Substitutions in a minibinder against endoribonuclease YbeY

A phenylalanine on one of the target's strands is the landmark of this site, lying near a helical tyrosine and a mix of nonpolar and charged side chains. The target is endoribonuclease YbeY from Acidobacteriota, and the binder is a 65-residue helical protein. All structures and binding changes here are computed, not measured.

Target sequence: MRAHDVQIKWERRPSSPAAAHLRYAVAGVLESLDSPPSEVHILVTDDQRIRELNRQYRQIDEATDVLSFPDGDELPDGRILLGQLVISRDMARVQADRAGHGEIRELEELTVHGVLHLMGYDHAQDHGEMDELELKLRRDVLR

Starting binder: MEEEITIADLFRWFRDGSSNIPLDEMTEEQWEKIVKRAEEKGPEQAAMARLLFQMWLESKKEQEQ

Folding the sequences together gives this model.
């Protein structure tokens, strides 16, 4: 039984192996950071949906690759609900092509990024600490 | 009903129906209560509850066509 749980919703049918990769990515990040037992929700959606969320939540009328919705509540089973990630599969496909790697790898990288935000890391307010940590986690977890 | 429907319950339900409440049996009144509770908790929870409600409404519309 895993200490951490990941619930993934796809607005389109998922590719078969992607869900397992995202679960492993979340678990790896949380284990590396010694998180207490936690739950993370991931909605994988499209540019139209995420653009509307970005407009409503952040007042930015643009598509983006990932949005994080921190929570922090304790669930009945004792896990902490870190919150939700919303990922645009459309943006992930474009970014994967530009980076020269597959879509699953890009979704994993966006998931690492999003989990760090759920845990309270923020690029705009630190001194590069999230960037360094994110690169380390990509090397250590996404292999 | 004394048990509150949470965003976590809904998220698990959207994925595979594993929550206690089947989506096709929910009412708009129940959803409005969920959104109101989420608004009381904070803007993150409110945004997510509204998203899930919108997705439910869209799903209901598609089934009626």
């Amino acid at each position: 039984m895993r200490a951490h749980d990941v619930q993934i919703k796809w607005e389109r049918r998922p590719s078969s192996p992607a869900a397992a990769h995202l679960r492993y990515a979340v678990a790896g990040v949380l284990e590396s950071l010694d998180s207490p037992p936690s739950e993370v929700h991931i909605l994988v959606t499209d540019d139209q949906r995420i653009r509307e969320l970005n407009r409503q939540y952040r007042q930015i009328d643009e598509a983006t690759d990932v949005l994080s919705f921190p929570d922090g509540d304790e669930l009945p089973d004792g896990r902490i609900l870190l919150g939700q990630l919303v990922i645009s599969r459309d943006m992930a496909r474009v970014q994967a092509d530009r980076a020269g790697h597959g879509e699953i790898r890009e979704l994993e990288e966006l998931t690492v990024h999003g989990v760090l935000h759920l845990m309270g890391y923020d690029h705009a307010q630190d001194h590069g600490e999230m960037d360094e940590l994110e690169l380390k986690l990509r090397r250590d977890v996404l292999r | 009903m004394e048990e509150e429907i949470t965003i976590a319950d809904l998220f698990r339900w959207f994925r595979d129906g594993s929550s206690n409440i089947p989506l096709d049996e929910m009412t708009e009144e129940q959803w409005e209560k969920i959104v109101k509770r989420a608004e009381e908790k904070g803007p993150e929870q409110a945004a997510m509850a509204r998203l899930l409600f919108q997705m439910w409404l869209e799903s209901k519309k598609e089934q009626e066509q």

Each step alters the baseline, meaning the best design so far. Substituted residues always belong to the binder.

1. A colleague expects Gln45His to bind more poorly than the baseline. Does the prediction agree? Gln45, in helix 3, hydrogen-bonds to the backbone of target Pro70. Result: Yes, predicted binding is weaker. Histidine only grazes target Asp71, and binder Glu44 loses its hydrogen bond to target Tyr57. The ring may fit here less well than flexible glutamine.

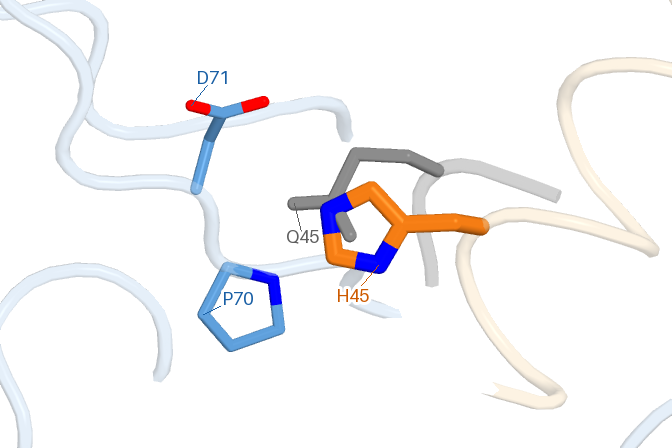
Gln45His near target Pro70 and Asp71, with the old side chain gray, the new one orange and target residues blue. Dashes in these pictures mark polar contacts in a single prediction; the description keeps to bonds found in a majority of the models.

2. Does Phe11Trp + Phe14Tyr leave predicted binding intact? In helix 1, Phe11 rests on target His41 and Gln84, and Phe14 on target Lys9. Result: Yes, and it improves it, so both are carried forward. Trp11 hydrogen-bonds to target Gln7 and spreads over Lys9, His41, Ile42 and Leu43. Tyr14 reaches target Leu43 and forms a backbone hydrogen bond with Lys9. Larger aromatics probably cover these strands better, though neither can be credited alone.

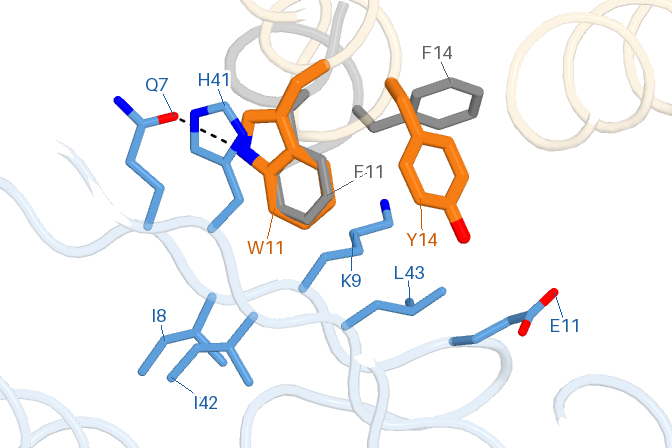
Phe11Trp + Phe14Tyr with target Gln7, Lys9, His41 and Leu43.

3. Would Arg15Ile + Arg50Tyr be a predicted upgrade? Arg15, in helix 1, hydrogen-bonds to target Gln7 and makes a backbone hydrogen bond with Lys9. Arg50, in helix 3, brushes target Gln56. Result: No, a large downgrade. Ile15 touches target Gln7 but makes neither bond, Tyr50 skims target Tyr57, and binder Trp11 loses its hold on Gln7 and Lys9. Disruption along this strand is a plausible cause, but either substitution could contribute.

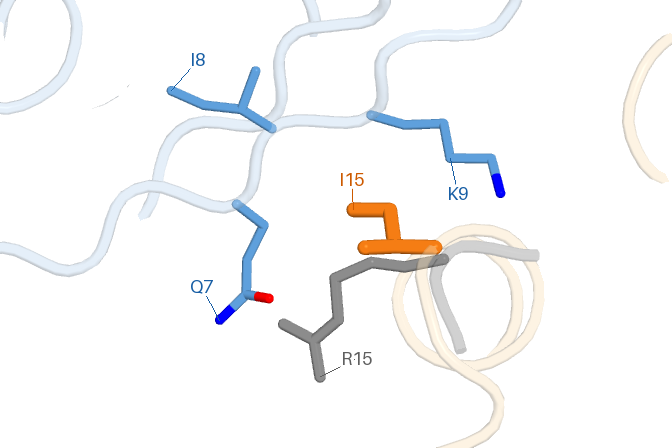
Arg15Ile beside target Gln7, Ile8 and Lys9.

4. Does Leu51Gly compromise predicted recognition of the target? Leu51, in helix 3, leans on target Leu53. Result: Yes, it is compromised. Glycine hardly reaches that leucine. Removing the side chain probably leaves a nonpolar gap, and glycine also tends to destabilize helices.

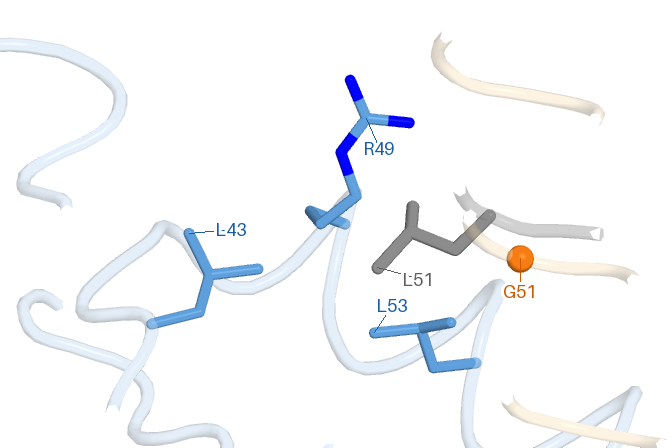
Leu51Gly facing target Leu43, Arg49 and Leu53.

5. Is Arg15Phe, as a colleague suspects, a poorer predicted binder? Arg15 still bonds to target Gln7 and Lys9. Result: Yes, it is poorer. Phenylalanine lies against target Gln7, Ile8 and Lys9 without those hydrogen bonds, and binder Trp11 again loses Gln7 and Lys9. Nonpolar contact seems a poor replacement for polar pairing here.

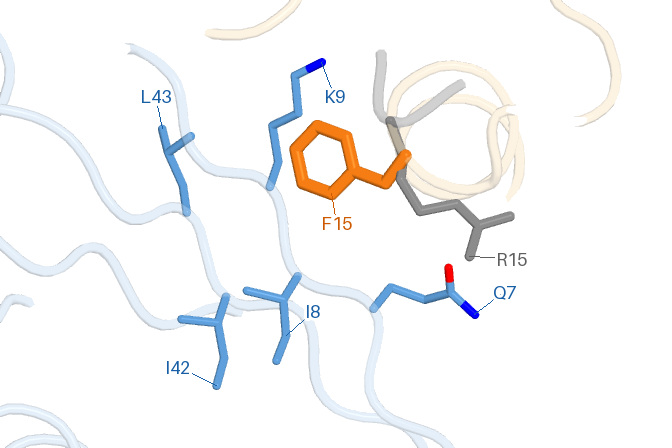
Arg15Phe along target Gln7, Ile8 and Lys9.

6. Does Glu44Lys preserve computed binding? Glu44, in helix 3, hydrogen-bonds to target Tyr57 and lies against Phe69 and Pro70. Result: No, it impairs it. Lysine still touches both target rings, but trades the Tyr57 bond for one to the backbone of Ser68. This spot may prefer an acidic side chain.

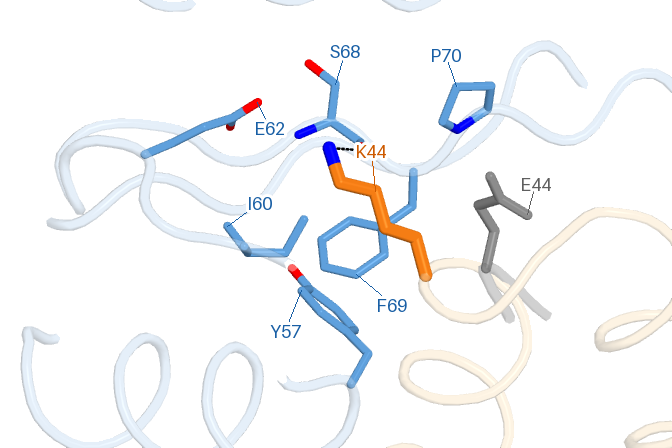
Glu44Lys among target Tyr57, Ser68, Phe69 and Pro70.

7. Suppose someone swaps in Lys41Leu + Leu51Trp. Is that a predicted upgrade? Lys41, in helix 2, forms a salt bridge with target Asp73, and Leu51 touches target Leu53. Result: No, more of a wash. Leu41 rests on target Asp73, which now pairs with binder Arg37. Trp51 covers target Leu43, Arg49 and Leu53, but binder Glu58 loses its salt bridge to Arg49. Gains and losses may cancel.

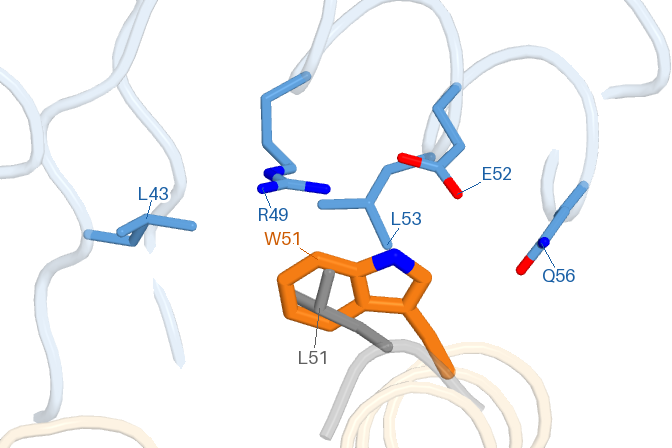
Leu51Trp with target Leu43, Arg49 and Leu53.

8. Does Leu51Ile harm recognition in the model? Leu51 again starts against target Leu53. Result: No, recognition is about the same, and leucine stays. Isoleucine keeps that contact and adds target Phe69. A similar nonpolar volume apparently does a similar job.

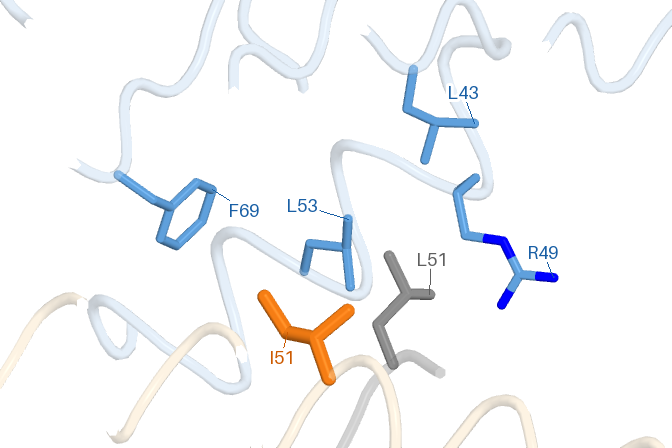
Leu51Ile near target Leu53 and Phe69.

9. A colleague thinks Glu58Gln binds more poorly. Does the model concur? Glu58, late in helix 3, forms a salt bridge with target Arg49. Result: Yes, predicted binding drops. Glutamine finds no lasting partner on the target. Since it is similar in size to glutamate, the missing charge is the likely reason.

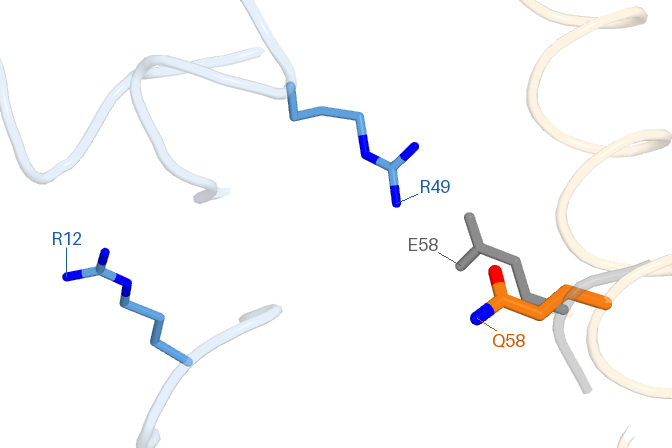
Glu58Gln near target Arg12 and Arg49.

10. Does predicted binding survive Met55Phe? Met55, in helix 3, touches target Arg49. Result: Yes, it improves, and Phe55 joins the baseline. The ring contacts target Glu11, Leu43 and Arg49, probably filling the space between them more fully. The gain comes even though binder Lys41 loses its salt bridge to target Asp73.

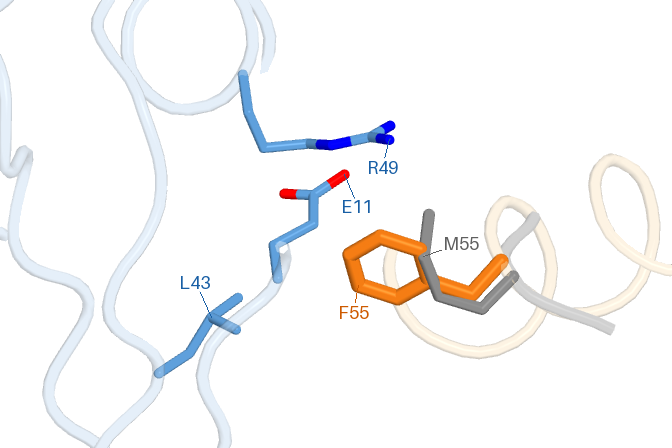
Met55Phe among target Glu11, Leu43 and Arg49.

11. Would Glu44Asn + Gln45Ser be an upgrade in the model? In this baseline, Glu44 lies against target Tyr57, Phe69 and Pro70, while Gln45 only brushes Pro70 and Asp71. Result: No, a downgrade. Asn44 hydrogen-bonds to target Tyr57 and the Pro70 backbone, and Ser45 grazes Asp71. The contacts do not explain the loss, though lost charge or the weaker helix preference of both new residues might.

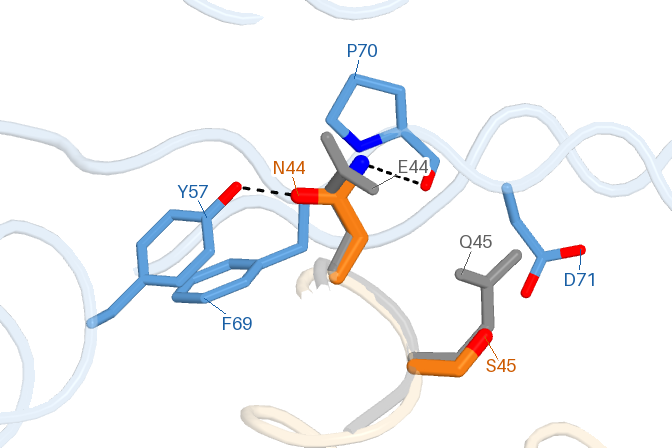
Glu44Asn + Gln45Ser beside target Tyr57, Phe69, Pro70 and Asp71.

12. Does Gln45Tyr compromise computed recognition? Gln45 makes only light contact with target Pro70 and Asp71. Result: Yes, severely. Tyrosine presses on target Asp71, while binder Glu44 loses target Phe69, Tyr14 loses target Leu43, and Arg15 loses its backbone bond with target Lys9. The bulky ring may shift the whole binder.

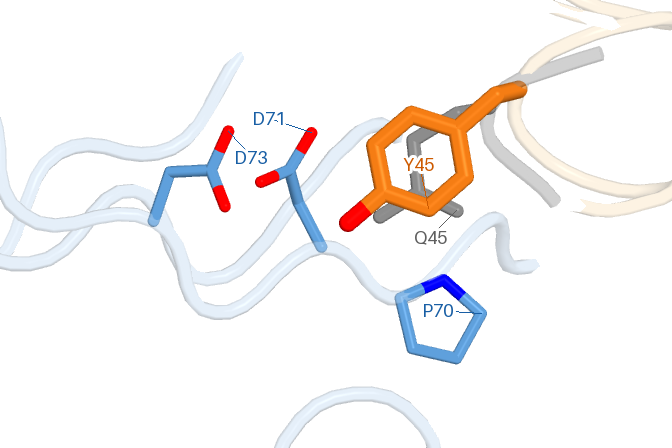
Gln45Tyr near target Pro70, Asp71 and Asp73.

13. Is a colleague's hunch that Ala8Ser + Leu51Ala weakens binding borne out by prediction? Ala8, in helix 1, skims target His41 and Leu75, and Leu51 rests on target Leu53. Result: Yes, predicted binding is weaker. Ser8 hydrogen-bonds to target Glu39, but Ala51 scarcely reaches Leu53. The glycine result suggests that lost bulk at position 51 is responsible, although this pair cannot establish it.

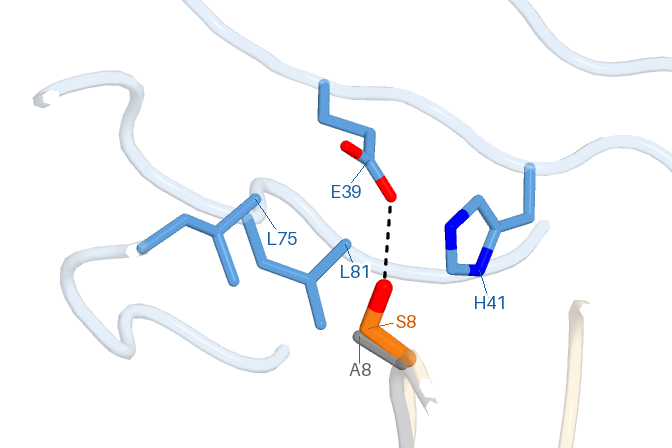
Ala8Ser with target Glu39, His41, Leu75 and Leu81.

14. Does Leu52Tyr leave modelled binding intact? Leu52, in helix 3, has no stable contact with the target. Result: Yes, and it improves it, so Tyr52 is kept. Tyrosine hydrogen-bonds to target Gln84. Binder Ile7 now also meets Gln84, and Met48 reaches target Val86. The longer, hydroxyl-tipped side chain probably bridges a gap that leucine cannot.

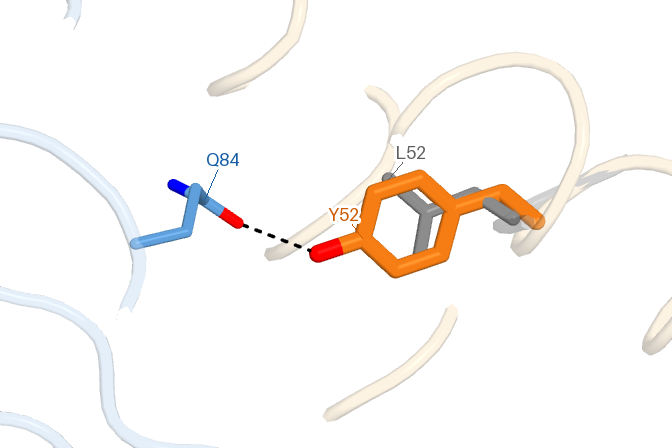
Leu52Tyr with target Gln84.

15. Suppose Ala8Lys + Arg15Gln goes in. Is an upgrade predicted? Ala8 grazes target His41, Leu75 and Leu81, and Arg15 bonds to target Gln7 and Lys9. Result: No, little changes, and the baseline stays. Lys8 forms a salt bridge with target Glu39 and touches Leu75. Gln15 drops the bond to target Gln7 but keeps the backbone bond with Lys9. Glutamine may be tolerated here, or the new salt bridge may mask a cost.

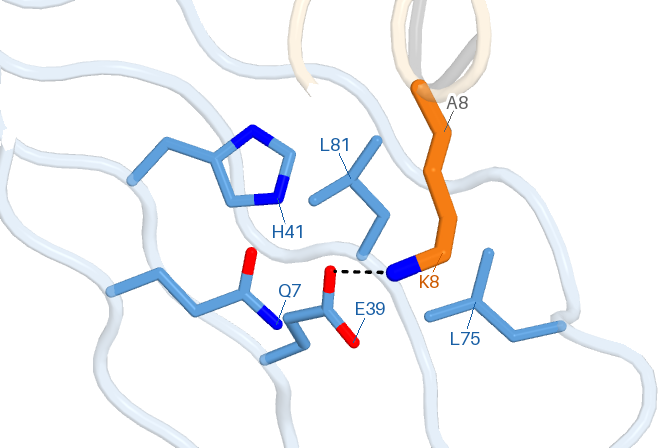
Ala8Lys with target Glu39, His41, Leu75 and Leu81.

16. Does Ile7Val compromise predicted recognition? Ile7, in helix 1, sits against target Gln84. Result: No, recognition is essentially unaffected, and isoleucine stays. Valine makes the same contact, so the extra carbon seems to add little.

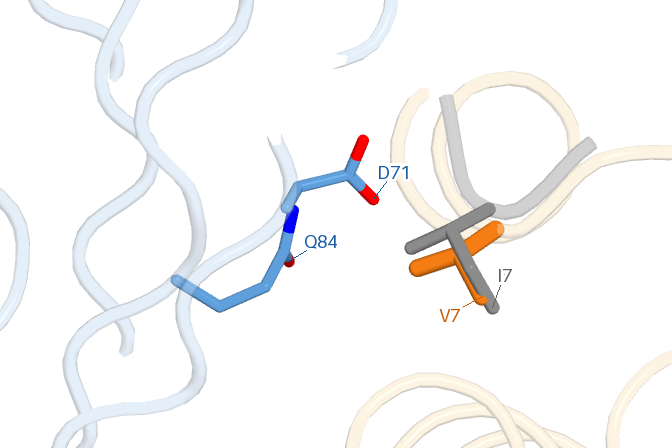
Ile7Val near target Asp71 and Gln84.

The best design is the one from step 14, carrying Phe11Trp + Phe14Tyr + Leu52Tyr + Met55Phe. It is predicted to bind far better than the start, with a confidently modelled interface.

Final binder: MEEEITIADLWRWYRDGSSNIPLDEMTEEQWEKIVKRAEEKGPEQAAMARLYFQFWLESKKEQEQ

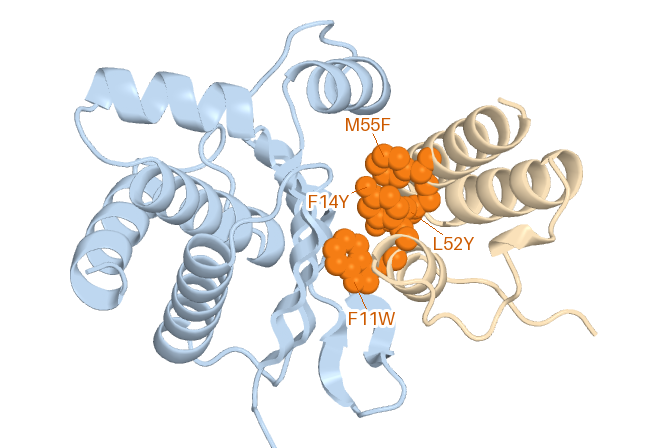
The final complex, with the target pale blue, the binder pale orange and side chains that differ from the start as orange spheres.

For this target, the predictions favor large aromatics and a few well-placed polar groups. On helix 1, Trp11 and Tyr14 together cover the target strands around Lys9, His41 and Leu43, beside a polar residue at 15 that keeps the backbone bond with Lys9. On helix 3, they favor Phe55 over target Leu43 and Arg49, Tyr52 reaching target Gln84, and a substantial nonpolar side chain at 51 against target Leu53. Glutamate suits position 44, beside target Tyr57 and Phe69, and position 58, opposite target Arg49. Binder Ala47 and Met48 also rest on target Phe69 but go untested.

The predictions disfavor rings at binder position 45, nonpolar residues at 15, very small ones at 51, and giving up the negative charge at 44 or 58.